Client: The target is a thiol-disulfide oxidoreductase from a Paracoccaceae bacterium.

Target sequence: MEKKLEIIYNENCPVCRFEINHYKTYAAKKNLSIKFIDLNNVDLKKWNLTKDKAAQRLYAFDQGKKYEGVSAFNILWSKMPRYKFLAFIVQIPILNKASNITYDKILAPIIYKMHLKRELKKSINAKATR

Starting minibinder: QEMSIEDAYERVMERIIELYERRRRARGDDDDDDDDDFFFNFFFLQAAAALLALRYLRRRRQQ

Predicted structure:
Amino acid sequence: MEKKLEIIYNENCPVCRFEINHYKTYAAKKNLSIKFIDLNNVDLKKWNLTKDKAAQRLYAFDQGKKYEGVSAFNILWSKMPRYKFLAFIVQIPILNKASNITYDKILAPIIYKMHLKRELKKSINAKATR
Amino acid sequence: QEMSIEDAYERVMERIIELYERRRRARGDDDDDDDDDFFFNFFFLQAAAALLALRYLRRRRQQ
């Protein structure tokens, strides 16, 4: 059974959507076997994820292996010829450590808080229309 | 009223995305090399925006 690289992302996150839409366009032009999955429109049980967990970090699944955070970006970049050099740079030990700290401790929590604010706003609006 | 880190980050990133999209439409053609160059740096740009927002908020708390 052939397994494509699968990227699980949040389409409702404007920054995430902006970056992933570029990668989608690039992969289509280069005819790359990469599947981009919006966490909002699918049952995540196949990947053993909840929607809350999937909104906290980028997730990638390649050949049955799960990657999250910077390693998910790294596996995605490694499959795209233009971005392979970026994947190599981020794997340099000092840069990899700095990238993981920055993403895990700063960027991902900020994006998750933005997600929570959007979810709260949707709940309030749904209640108000009743 | 104090601005949160996520609000500051969101405003910076929305402005960057808006400027990119305006420049892309102004070009009027499909120049993939320019787009690829922008996105080559986009991950680092996000990190920089987050760190600058943190520095800005720390400076405000010290005043």

Consultant: Every structure and outcome here is a computed prediction, plausible but unverified by measurement.

Client: If F43W/L51N were made, would you call the result a stronger or weaker binder?

Consultant: Far weaker, by prediction. Binder F43 nestles against the target's aromatic F73, W77 and Y103. Tryptophan keeps the first two but gives up Y103 and hydrogen-bonds to target E19, suggesting that the larger ring sits differently. Binder position 51 makes no lasting contact either way. The starting sequence remains the working design.

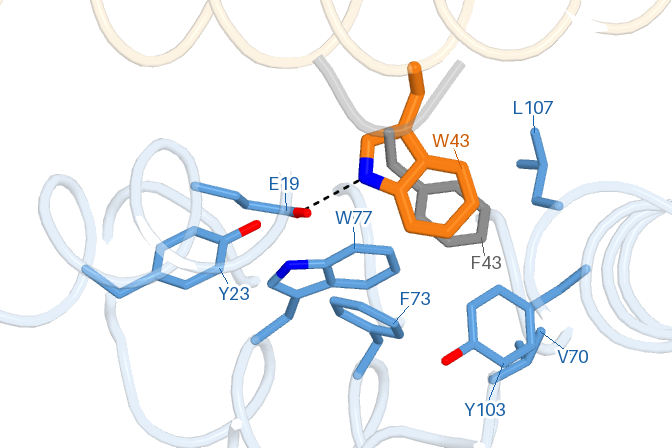
Binder change F43W, with the old side chain gray, the new one orange, and target residues including E19, F73, W77 and Y103 blue. Only one of the repeated predictions is pictured each time, with dashes for its possible hydrogen bonds; the description keeps to bonds found in a majority of the models.

Client: Does M13Y/E21F/F43L render the binder less effective?

Consultant: Yes, it is predicted to be far less effective. In the working design, M13 rests on target V15, E21 grazes target F18, and F43 meets the aromatic cluster. The mutant cannot be placed reliably on the target, so there are no new contacts to show which change matters.

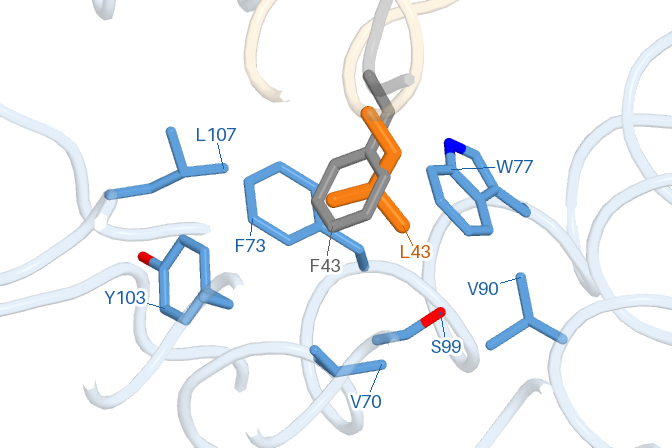
Binder change F43L, with target residues including F73, W77, V90 and Y103.

Client: Is the F43L/L54S mutant worse at binding than the working design?

Consultant: Yes, its modelled binding is far worse, again with no dependable bound arrangement. Binder L54 has no regular target partner to lose, so suspicion falls on F43L, shared with the previous mutant. Leucine is hydrophobic but may be a poor substitute for a flat ring among the target's aromatics.

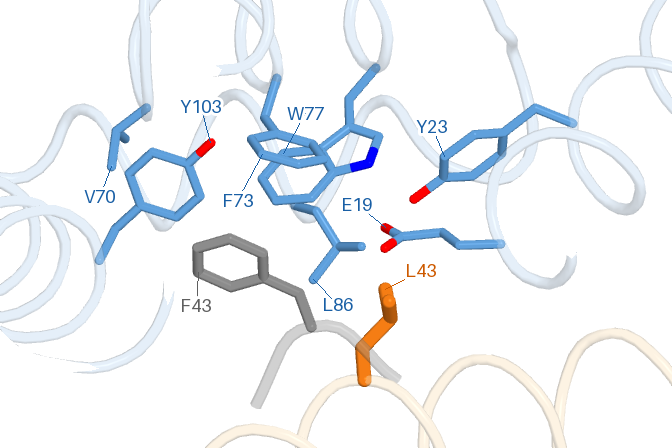
Binder change F43L, with target residues including Y23, F73, W77 and Y103.

Client: Describe how the F38Q/F42Y mutant binds compared with the working design.

Consultant: It is expected to bind far more weakly. Binder F38 lies against target F18, and binder F42 covers target V15, F18 and E19. Both changes add polarity, which may disrupt that largely hydrophobic patch, but the mutant's placement is too uncertain to tell.

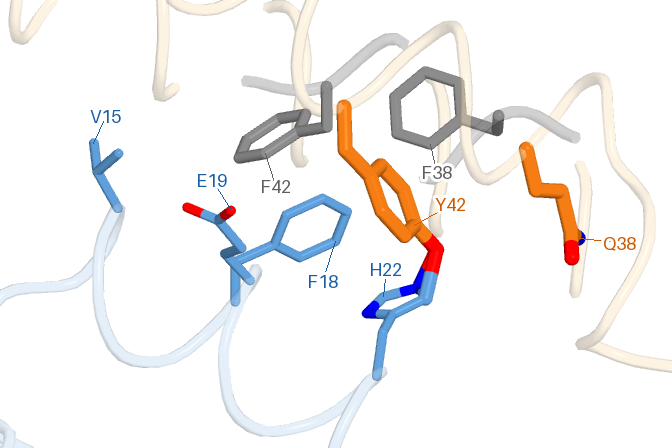
Binder changes F38Q/F42Y, with target V15, F18, E19 and H22.

Client: Should I expect D37L/F44I to leave binding intact, or change it?

Consultant: Change it for the worse, the prediction says. Binder D37 forms a salt bridge with target R82, and binder F44 leans on target L86. Neither replacement keeps a steady hold on the target. Binder D36 picks up a salt bridge to R82, apparently without making up for the losses.

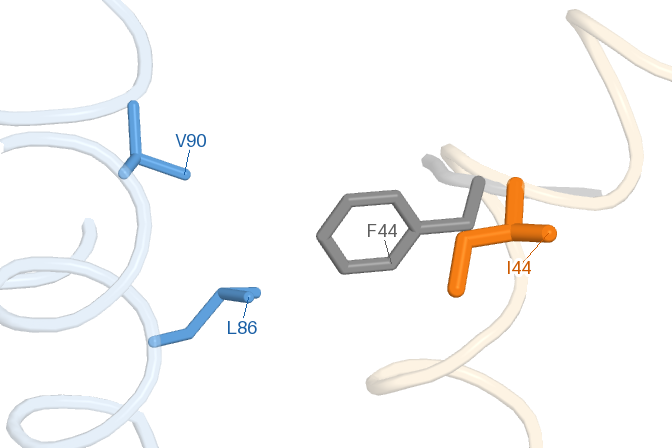
Binder change F44I, with target L86 and V90.

Client: Before I put Q46E/L54Q on the order sheet, tell me: does it hurt binding?

Consultant: Yes, predicted binding suffers. Binder Q46 hydrogen-bonds to target E19. Glutamate preserves the packing against target V15 and L107 but replaces a hydrogen-bond donor with a negative charge beside E19, so repulsion is a likely cause. The binder's new Q54 only brushes target I106. The working design is still the starting sequence.

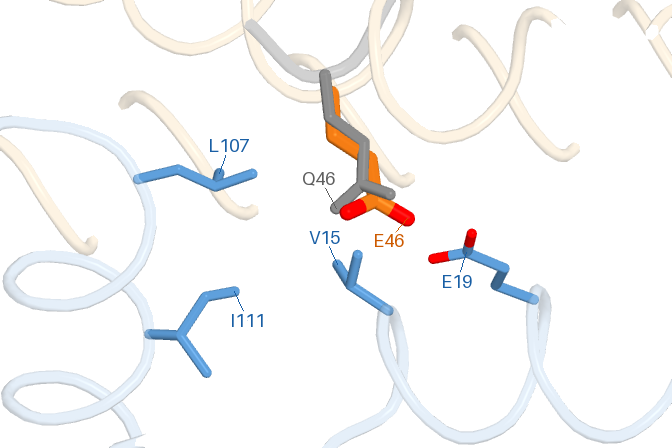
Binder change Q46E, with target V15, E19, L107 and I111.

Client: If E21R/A47L were made, would you call the result stronger or weaker?

Consultant: Stronger, as modelled. Binder A47, in the second helix, scarcely reaches target T102, whereas leucine fits against target S99, T102, Y103 and L107. Nearby, binder A50 and L51 gain contacts with target L107 and T102, respectively. Binder position 21 only skims target F18 before and after, so leucine filling spare room is the likelier explanation, though the changes are not separated. Both enter the working design.

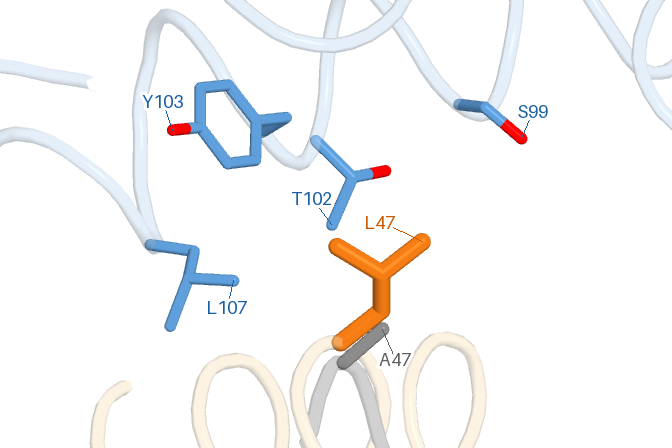
Binder change A47L, with target S99, T102, Y103 and L107.

Client: Does D36W/F39Y/L47A make the binder less effective?

Consultant: Yes, far less, according to the prediction. Binder W36 lies against target R82, Y83 and F85 but cannot keep aspartate's salt bridge to R82. Binder Y39 hydrogen-bonds to the backbone of target H22 and Y23 while leaving target F18 and E19. Alanine at 47 surrenders most of leucine's packing. The new contacts seem not to repay the old ones.

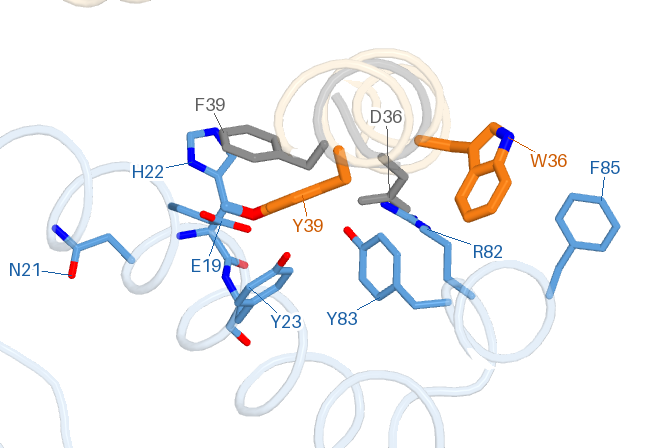
Binder changes D36W/F39Y, with target residues including H22, Y23, R82, Y83 and F85.

Client: Is the F39V/F44W mutant worse at binding than the working design?

Consultant: Yes, it is computed to be far worse. Binder F39 spans target F18, E19 and H22, while the shorter valine reaches only H22. Binder position 44 touches target L86 and V90 with either ring. That points toward the loss at 39, although tryptophan's bulk could also contribute.

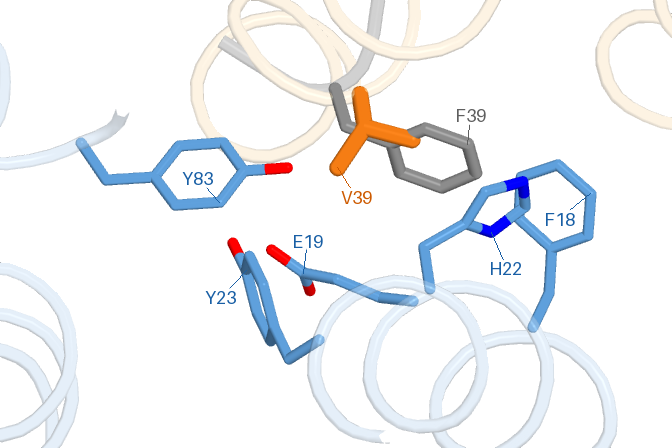
Binder change F39V, with target residues including F18, E19 and H22.

Client: Describe how the E2P/L57V mutant binds compared with the working design.

Consultant: It is predicted to bind more tightly. Neither binder position 2, in the opening loop, nor 57, in the second helix, has a persistent target contact before or after, so the contacts do not explain the gain. Both changes are carried forward.

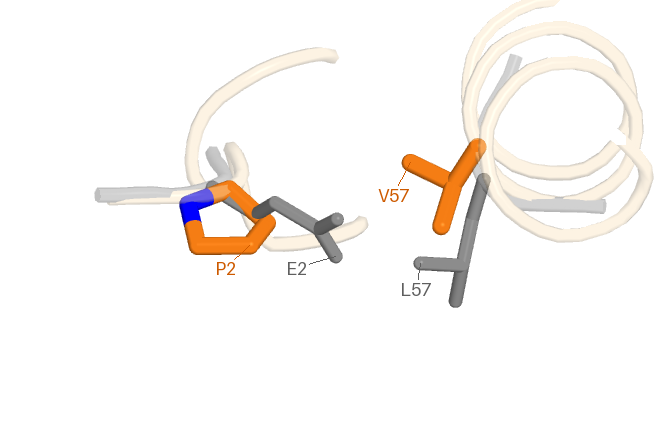
Binder changes E2P/L57V, with no target residue close enough to be drawn.

Client: Should I expect I5V/F39P/A50V to leave binding intact, or change it?

Consultant: Expect a large change for the worse. Binder V5 retains isoleucine's contact with target I110, and binder V50 adds target I106 and I110 to alanine's contact with L107. Proline at 39, however, loses hold of target F18, E19 and H22. Lacking a backbone amide hydrogen, it may also distort the second helix.

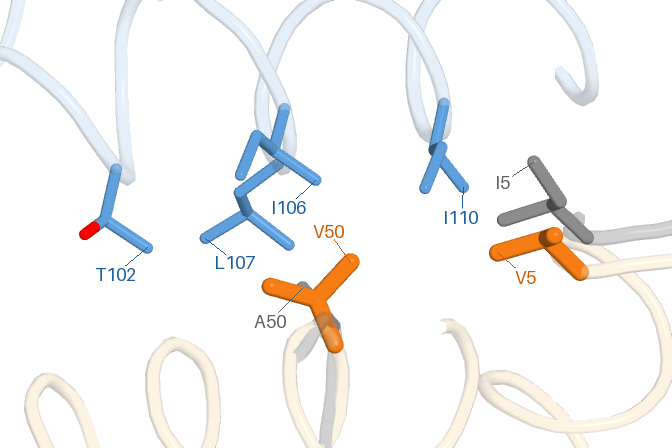
Binder changes I5V/A50V, with target T102, I106, L107 and I110.

Client: Before I order Y20F/R21Y/L51I, tell me: does it hurt binding?

Consultant: No, it actually helps in the prediction. Binder Y21 settles against target F18, which arginine hardly reaches. Binder F20 stays on that same ring, and binder I51 keeps leucine's contact with target T102. Extra aromatic packing from the first helix is a plausible reason, but no change can be credited alone. All three join the working design.

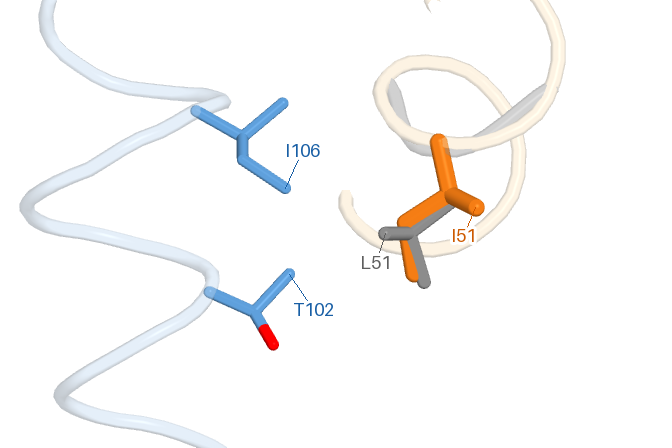
Binder change L51I, with target T102 and I106.

Client: If I17W/F43D were made, would you call the result stronger or weaker?

Consultant: Far weaker, by prediction, with no trustworthy position on the target. Binder I17 normally sits on target V15 and F18, where tryptophan may be too bulky. Aspartate at 43 would remove a ring from the target's aromatic cluster and put a charge there, which is probably costly.

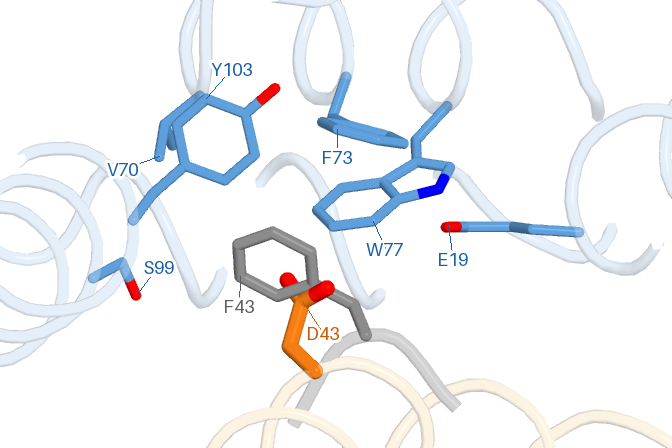
Binder change F43D, with target residues including E19, F73, W77 and Y103.

Client: Does Y9W/I51F render the binder less effective?

Consultant: Yes, less effective as modelled. Binder W9 keeps tyrosine's contacts with target L107, I110 and I111, but trades target M114 for V15. Binder F51 loses isoleucine's packing against target T102 and merely grazes I106. Larger side chains appear to shift the contacts here without improving the fit.

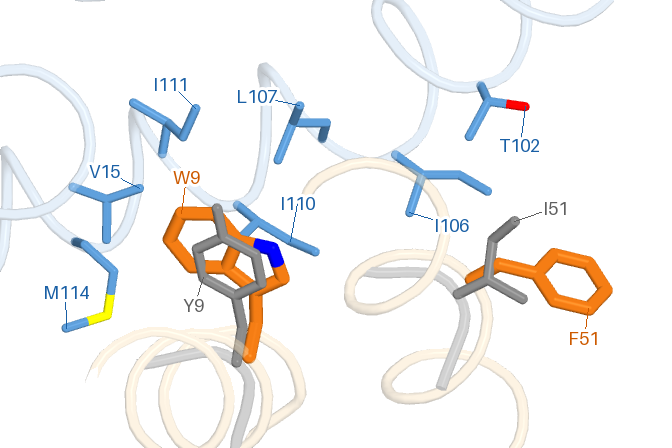
Binder changes Y9W/I51F, with target residues including V15, T102, I106, I110 and M114.

Client: Is the F39G/L47A mutant worse at binding than the working design?

Consultant: Yes, predicted binding is far worse. Glycine at 39 gives up target F18, E19 and H22 for faint contact with Y83 and L86. Alanine at 47 leaves target S99, Y103 and L107, and only just reaches T102. Binder F38 picks up target E19 and H22, but that seems insufficient to replace the missing side chains.

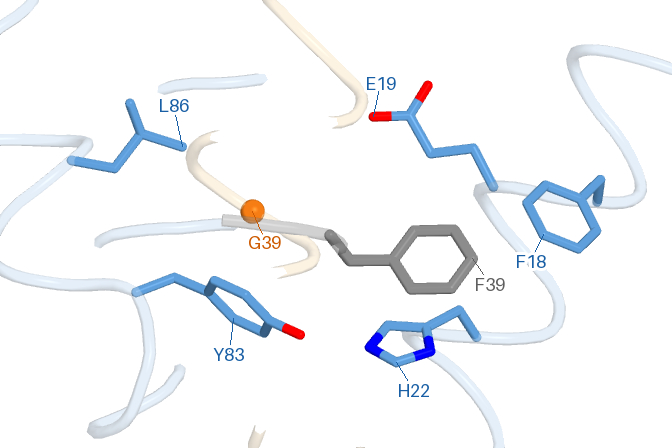
Binder change F39G, with target F18, E19, H22, Y83 and L86.

Client: Describe how the I5Y/F43Y mutant binds compared with the working design.

Consultant: It binds far more weakly in the model. Binder position 5 still touches target I110. Binder Y43 hydrogen-bonds to target T102 and the backbone of S99, and rests on L107, abandoning F73, W77 and Y103. The hydroxyl's need for a polar partner may draw the ring out of the aromatic cluster.

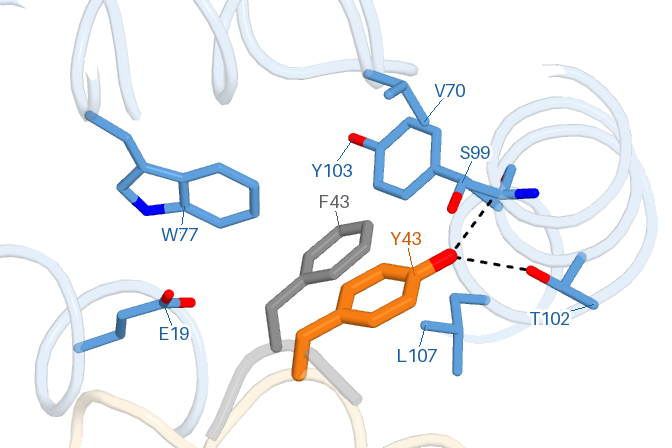
Binder change F43Y, with target residues including W77, S99, T102, Y103 and L107.

Client: Should I expect Y21N/F39Y to leave binding intact, or change it?

Consultant: The predicted change is for the worse. Binder N21 retains only a glancing contact with target F18, where tyrosine packs. Binder Y39 keeps target F18 and H22 but loses E19. Either loss could matter. The setback is smaller than with D36W/F39Y/L47A, hinting that binder positions 36 or 47 contribute there, though the backgrounds differ.

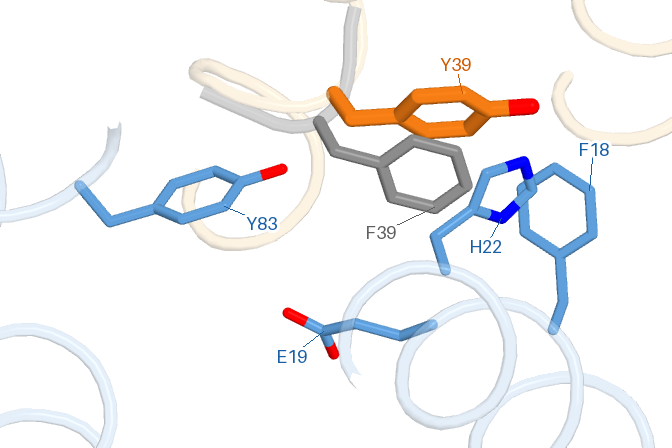
Binder change F39Y, with target F18, E19, H22 and Y83.

Client: Before I put S4Q/F43M/L47R on the order sheet, does it hurt binding?

Consultant: Yes, computed binding suffers badly. Binder Q4 loses serine's hydrogen bond to target K117. Binder M43 touches target W77 and L86 but lets go of F73 and Y103. Binder R47 forfeits leucine's contacts and only skims target W77, perhaps because a long, charged side chain suits that largely nonpolar space poorly.

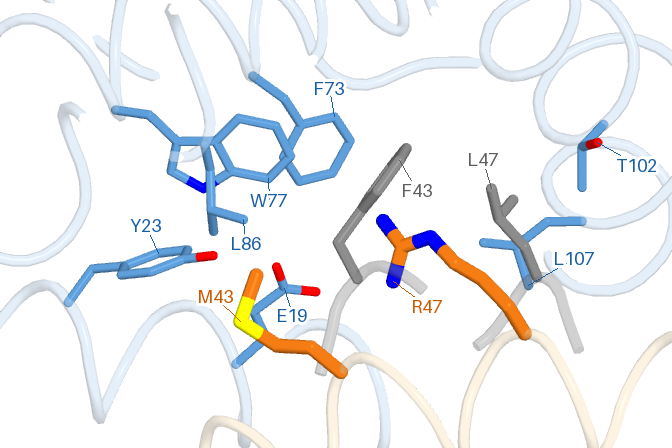
Binder changes F43M/L47R, with target residues including F73, W77, L86, T102 and L107.

Client: Which design comes out best overall?

Consultant: The one carrying E2P/Y20F/E21Y/A47L/L51I/L57V relative to the start. It is predicted to bind far better than the starting minibinder, and its interface is modelled with confidence.

Final sequence: QPMSIEDAYERVMERIIELFYRRRRARGDDDDDDDDDFFFNFFFLQLAAAILALRYVRRRRQQ

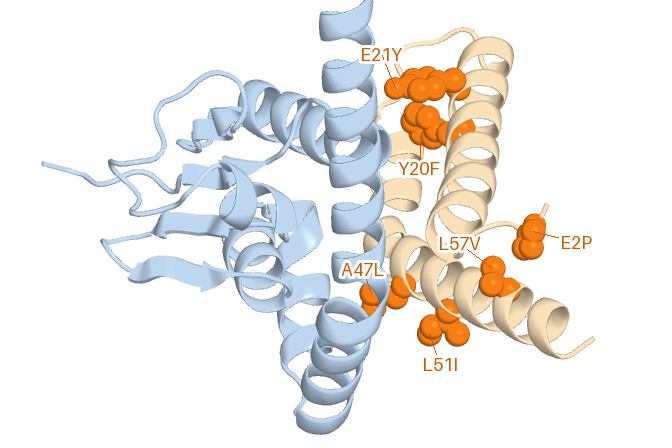
The whole final complex, with the target pale blue, the binder pale orange, and side chains that differ from the start as orange spheres.

Client: So what does this target want from a binder?

Consultant: The predictions favor a closely fitted hydrophobic face on the second helix. Every mutant combines changes, so preferences at single positions are inferences. The most consistent are phenylalanine at binder 43, against target F73, W77 and Y103, and at binder 39, against target F18, E19 and H22. Leucine suits binder 47, reaching target S99, T102, Y103 and L107. Binder F38, F40, F42 and F44 extend that face.

On the first helix, the favored design gathers I17, F20 and Y21 around target F18 and lays Y9 along target L107, I110, I111 and M114. Polar partners complete the interface: binder Q46 with target E19, binder D32 with target K29, binder D37 with target R82, and binder S4, E6 and D7 with target K117.

The predictions argue against replacing binder F39 or F43, even with another aromatic, against alanine or arginine at 47, and against a negative charge beside target E19. They also favor keeping a well-seated ring over trading its packing for new hydrogen bonds.